# Fitting a minibinder to an SCP2 sterol-binding domain

A surface built largely from alanine, proline and other nonpolar residues poses a particular chemical problem. It offers few side chains for directional bonds, so a binder must cover it closely while accommodating the polar groups scattered across it. The SCP2 sterol-binding domain-containing protein from Sphingomonadales presented such a site to a helical minibinder of 94 residues. All structures and binding outcomes described here were computed, not measured.

Target sequence: MHPLTVYIEGFRHALANGGSLPASARMDVDGAGSIHIAEGEVSDRQDPAACIMRTSHEIYDQLYFGTIDPTIAFAKGDLSINGDMAVALAMQGLFEKARAA

Starting binder: MEELSEEERLYAAREGIKAIVRIIERYIRRIEELGSEGKDVKEAERELRELIRDLKEFAKRFNKGELDPEEIQENFRRLAFKILKIWDLLEEAA

A model of the two together, with the target as the first chain:
Amino acid sequence: MHPLTVYIEGFRHALANGGSLPASARMDVDGAGSIHIAEGEVSDRQDPAACIMRTSHEIYDQLYFGTIDPTIAFAKGDLSINGDMAVALAMQGLFEKARAA
Amino acid sequence: MEELSEEERLYAAREGIKAIVRIIERYIRRIEELGSEGKDVKEAERELRELIRDLKEFAKRFNKGELDPEEIQENFRRLAFKILKIWDLLEEAA
Repeated sequence: MHPLTVYIEGFRHALANGGSLPASARMDVDGAGSIHIAEGEVSDRQDPAACIMRTSHEIYDQLYFGTIDPTIAFAKGDLSINGDMAVALAMQGLFEKARAA
Repeated sequence: MEELSEEERLYAAREGIKAIVRIIERYIRRIEELGSEGKDVKEAERELRELIRDLKEFAKRFNKGELDPEEIQENFRRLAFKILKIWDLLEEAA
């Protein structure tokens, strides 16, 4: 499993290179902390978001590296989604950009 | 939890629909790949056609403004479970 700073740096790169989300998102990763993305900024703060997602560190690592799709993880109950689900679906594209860097 | 304006919700929904289209495109390629390997993909193919039909109907009603915010979220949840069903079928066929 990777530390959250790896994911945060990847998201910053993705956003700097044309990646986007339609609204704010927060990922609460069990035992590791939070990743908050809003208005082109990425942080580890537990700020409000339009879509708040929660998952284990193992599942999040799989989501980030594309081993499992966010939609699949949600449907299996491995990823909880509170708020706007379309924002959660859009994370798929942001993950792809982040890990391609 | 942040509240979204109607404009922001509509933008997010459009992006969500695009995300499902990309999943469908991946499933089409996976079905072609497995079929070329002689695998039985008939059930996955049937379910994918149903997913495509359901997405088109959702997008049509969405574009006509016929869906309230809760109905939009319900459609995304329902499509997610259909997506999982196809994924399971493709894993079984592989």

The binder met the target through its N-terminal loop and helices 1 and 3. Each variant was made from the best design so far and compared with it. All changes were to the binder, and target residues are identified as such.

## The two contacting helices

The first variant, Ala13Leu + Phe81Trp, ranked far lower. Ala13, in helix 1, had grazed target Ala86, while Phe81, in helix 3, had rested on target Ala75. The variant could not be placed reliably on the target. Both side chains grew, so crowding was plausible, but neither change could be blamed individually.

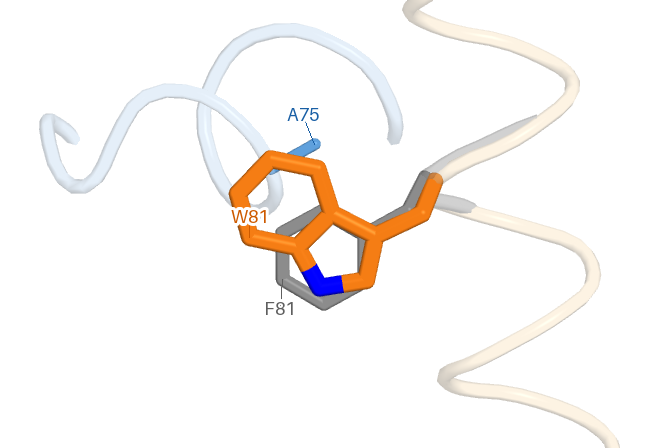
Phe81Trp near target Ala75, overlaid on the earlier pose, with the old side chain gray, the new one orange and target residues blue. In every panel, a dashed line is a polar contact in that particular model; the text follows the consensus of the predictions, so the two can differ.

Phe76Met was predicted to impair binding severely. The helix 3 ring had covered target Met85, Ala86 and Leu89, and no dependable pose emerged with methionine. Although also hydrophobic, its narrow, flexible chain probably could not replace a broad ring spanning three residues.

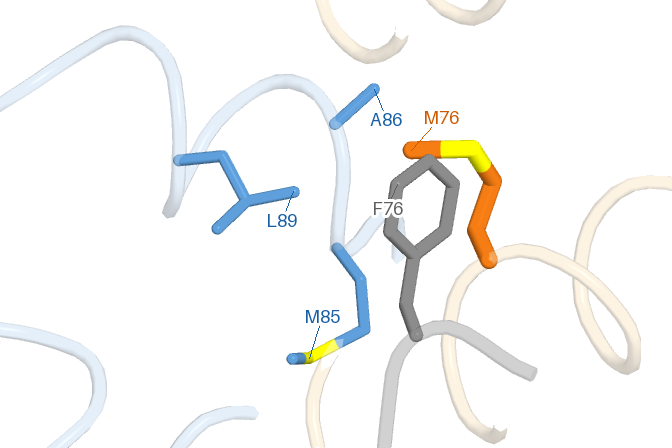
Phe76Met beside target Met85, Ala86 and Leu89.

## The N-terminal loop and helix 1

Leu4Val also ranked much lower. From the loop, leucine had reached target Ala23, Ala50 and Asp84, whereas the variant's position was uncertain. Valine is one carbon shorter and branches closer to the backbone, so it may have fallen short of this patch.

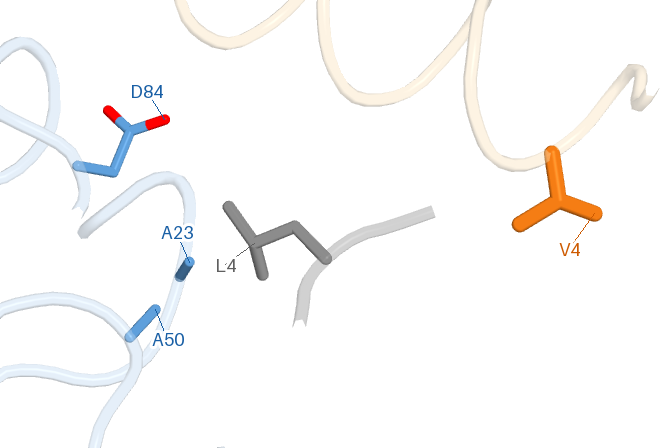
Leu4Val overlaid on the earlier pose, with target Ala23, Ala50 and Asp84.

Glu2Ile + Ala19Val was predicted to strengthen binding and became the best design so far. In the loop, Ile2 gave up glutamate's hydrogen bond to target Ser24, but retained contact with target Pro48 and Ala49 and the backbone-to-backbone hydrogen bond to the latter. In helix 1, Val19 kept alanine's contact with target Leu89 and also reached target Gln92. Elsewhere, binder Gln73 settled against target Met85. More nonpolar surface beside nonpolar partners could explain the gain, although the two contributions were not separated.

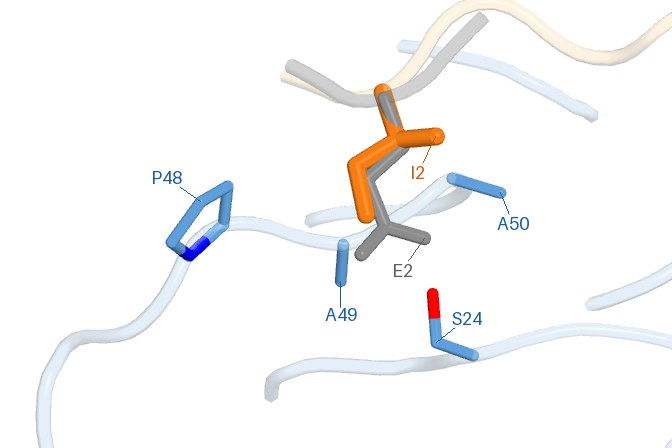
Glu2Ile with target Ser24, Pro48, Ala49 and Ala50.

## Along helix 3 and across to helix 1

Leu84Ile was predicted to be strongly deleterious. Leu84 had lain against target Ile72, Ala75 and Lys76, and its isomer gave no trustworthy complex. Because size and hydrophobicity were essentially conserved, shape was the likely cause: isoleucine branches beside the backbone, which moves its bulk and suits a helix less well.

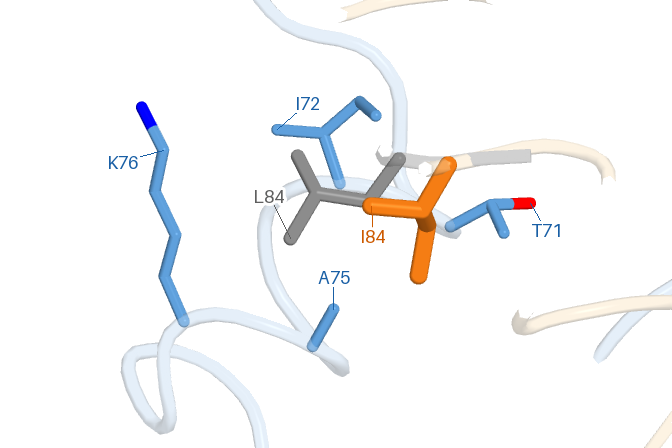
Leu84Ile among target Thr71, Ile72, Ala75 and Lys76.

Arg9Asn + Ile83Val ranked far below the best design so far. Arg9, in helix 1, had only brushed target Asp84, while Ile83, in helix 3, had leaned on target Thr71. The new contacts could not be assigned reliably. Removing a positive charge near an aspartate, shortening a hydrophobic side chain, or both might have been responsible.

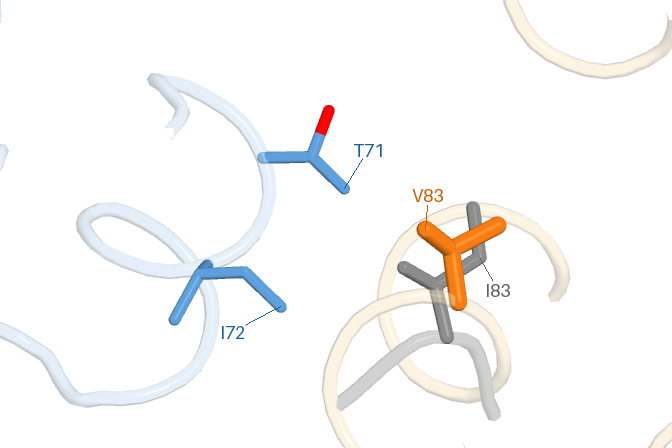
Ile83Val overlaid on the earlier pose, near target Thr71 and Ile72.

Ala12Lys was predicted to weaken binding greatly. The methyl group of Ala12 had sat against target Pro22, and with lysine the binder found no convincing placement. A long side chain probably lacked room where helix 1 approached the target so closely.

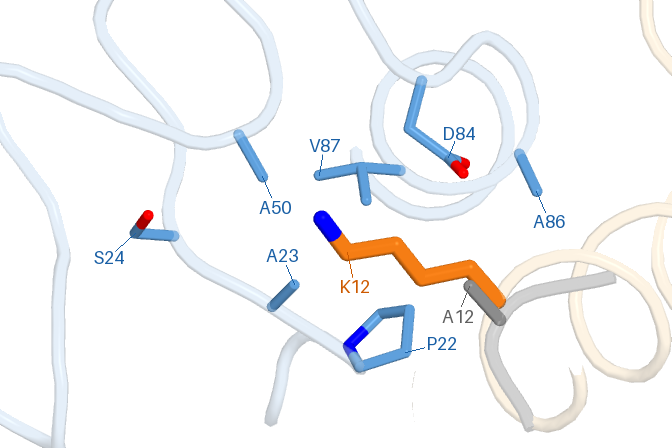
Ala12Lys overlaid on the earlier pose, with target residues including Pro22, Ala23, Asp84 and Ala86.

The variant Glu15Asp + Phe81Tyr ranked much lower, and its docking was unresolved. Glu15, in helix 1, had touched target Pro22, which the shorter aspartate might have missed. Tyrosine added a polar hydroxyl to the ring that had met target Ala75. Either difference could have mattered.

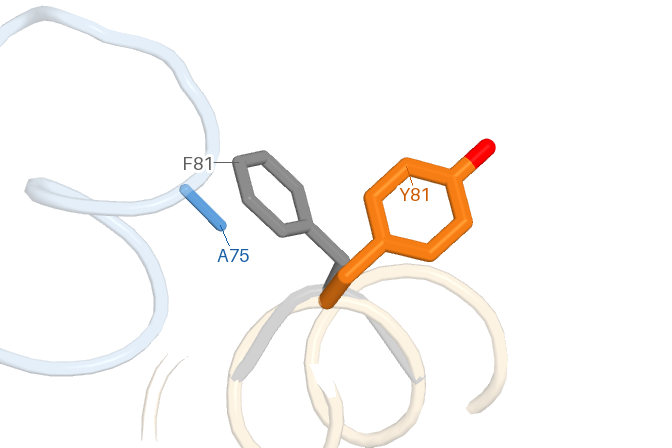
Phe81Tyr overlaid on the earlier pose, beside target Ala75.

For Met1Ser + Phe81Val, the predicted impairment was large. Met1 had rested against target Asn82 and Gly83, whereas serine only skimmed these and target Ala49, Ala50 and Ile52. Val81 lost the ring's contact with target Ala75 and found no lasting replacement. Both changes removed nonpolar surface, and this variant alone could not distinguish their effects.

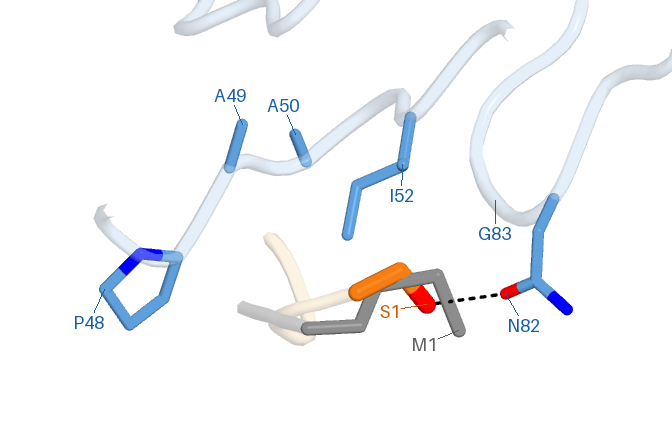
Met1Ser near target Pro48, Ala49, Ala50, Ile52, Asn82 and Gly83.

## The face of helix 1

Arg26His was predicted to weaken binding sharply. Arginine had formed a salt bridge with target Asp69, and the variant lacked a well-defined binding mode. Histidine is shorter and mostly uncharged at neutral pH, so it probably could not sustain that pairing.

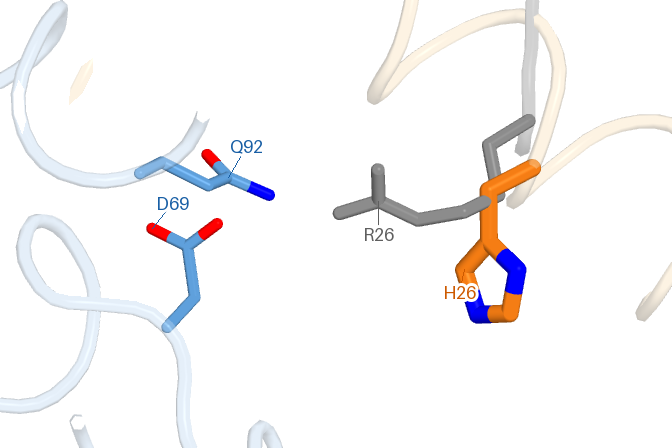
Arg26His with target Asp69 and Gln92.

Ala13Lys ranked far lower. Alanine's light touch on target Ala86 gave way to an uncertain pose. Together with the earlier variant containing Leu13, this suggested little room for a larger residue. A faint contact need not mean that a position is free to vary.

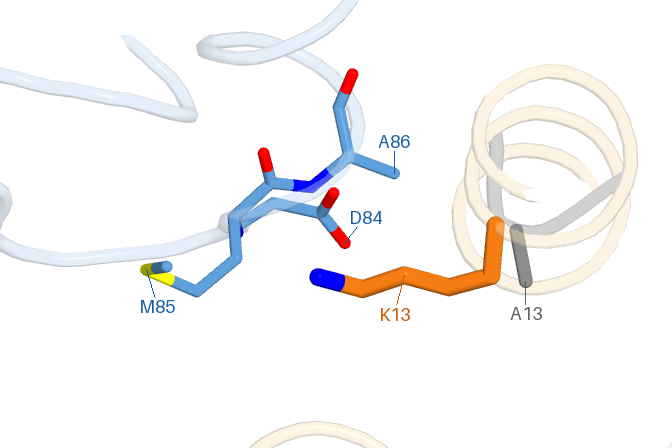
Ala13Lys overlaid on the earlier pose, beside target Asp84, Met85 and Ala86.

Ala12Met was likewise predicted to be highly deleterious. Replacing the methyl group against target Pro22 again left no credible complex. Methionine is uncharged, so its resemblance to lysine in outcome pointed to size as the shared problem.

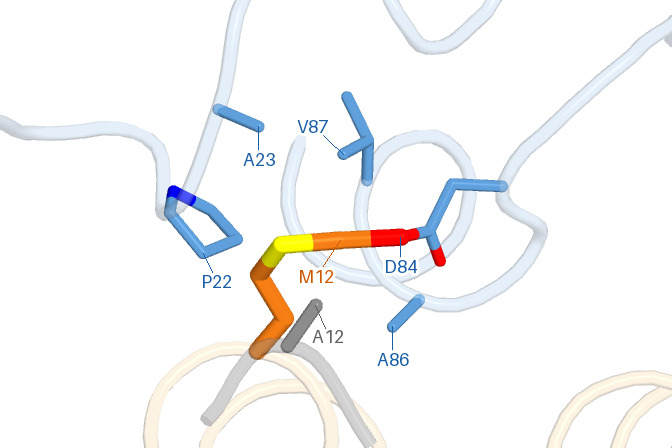
Ala12Met with target Pro22, Ala23, Asp84, Ala86 and Val87.

## Around target Met85

Arg77Ile was predicted to be roughly neutral and was not retained. In helix 3, arginine had contacted target Phe74 and Met85, while isoleucine touched only the former. Binder Gln73 meanwhile gained a hydrogen bond to the backbone of target Gly83. The loss and gain may have balanced, and the positive charge appeared dispensable.

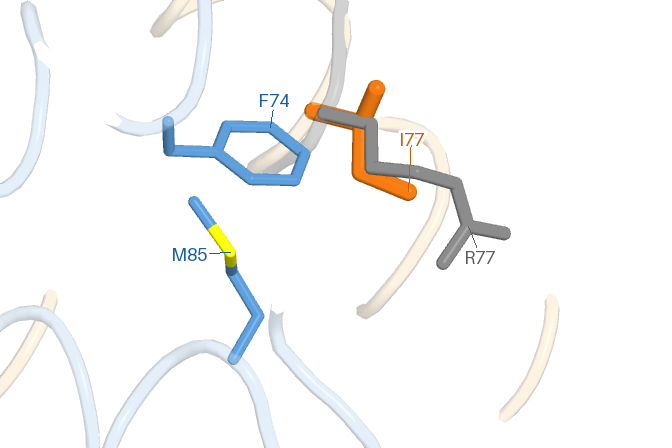
Arg77Ile beside target Phe74 and Met85.

Gln73Asn ranked higher and was carried forward. Glutamine, in helix 3, had touched target Met85 and hydrogen-bonded to its backbone. Asparagine preserved both interactions and added a hydrogen bond to the backbone of target Gly83. The shorter arm apparently positioned the same amide group to serve both partners, perhaps with less flexibility to lose on binding.

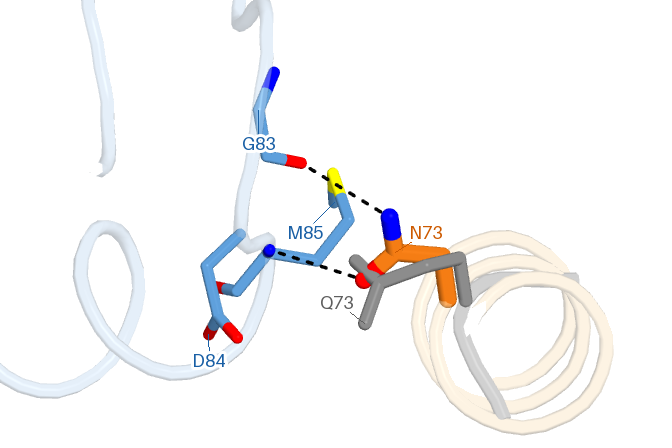
Gln73Asn with target Gly83, Asp84 and Met85.

## The margins of the interface

Glu15Phe + Val19Tyr was predicted to impair binding. In helix 1, Phe15 kept the contact with target Pro22 and added target Ala90. Tyr19 retained target Leu89, reached target Thr71 and Gln92, and hydrogen-bonded to target Asp69. Binder Arg22 also gained a salt bridge with target Glu96. These added contacts did not explain the lower rank, although accommodating two large rings might have carried a cost.

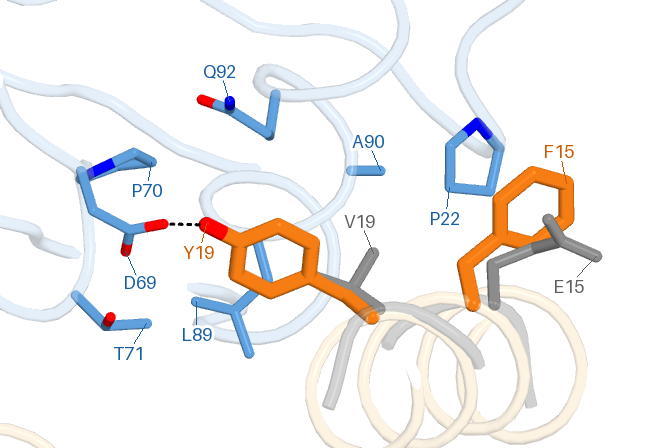
Glu15Phe + Val19Tyr with target residues including Pro22, Asp69, Thr71, Leu89, Ala90 and Gln92.

Met1Ser alone left the ranking about unchanged and was not adopted. Methionine's contacts with target Ile52, Asn82 and Gly83 became glancing ones, as were those serine made with target Ala49 and Ala50. The terminal side chain thus seemed to contribute little, which implicated Phe81Val in the earlier large decline of Met1Ser + Phe81Val.

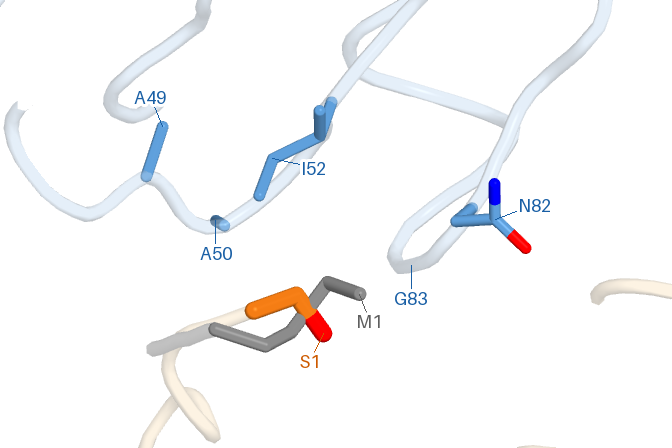
Met1Ser with target Ala49, Ala50, Ile52, Asn82 and Gly83.

## What the target asks of a binder

The best design overall carried Glu2Ile + Ala19Val + Gln73Asn. It ranked far higher than the starting binder, and its interface was predicted with confidence.

Final binder: MIELSEEERLYAAREGIKVIVRIIERYIRRIEELGSEGKDVKEAERELRELIRDLKEFAKRFNKGELDPEEINENFRRLAFKILKIWDLLEEAA

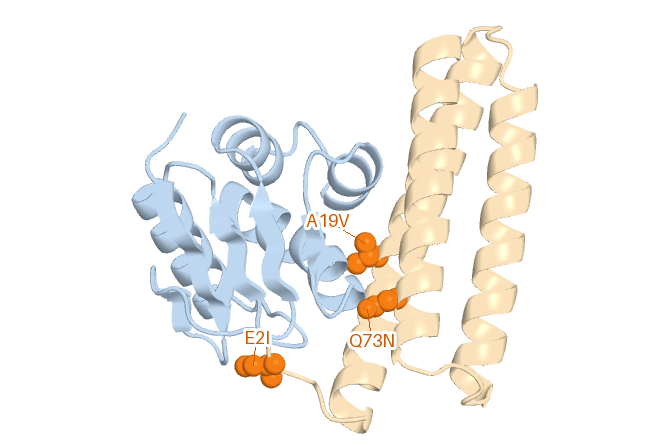
The final complex, with the target pale blue, the binder pale orange and the side chains that differ from the start as orange spheres.

The predictions favored closely fitted hydrophobic side chains: binder Phe76 over target Met85, Ala86 and Leu89, Leu84 against target Ile72, Ala75 and Lys76, and Leu4 beside target Ala23 and Ala50. Phenylalanine also appeared preferable at binder position 81, next to target Phe74 and Ala75. Ile2 and Val19 were favored as a pair. Binder Tyr11, Ile20, Ala80 and Trp87 contributed contacts but were never varied.

Among polar interactions, the predictions favored binder Arg26 opposite target Asp69 and the short amide of Asn73 against the backbone of target Gly83 and Met85. Binder positions 1 and 77 tolerated the substitutions tried alone. The changes to avoid, by these predictions, were enlarging Ala12 or Ala13, placing aromatic rings at both 15 and 19, and assuming that one hydrophobic shape could stand in for another at positions 4, 76 and 84.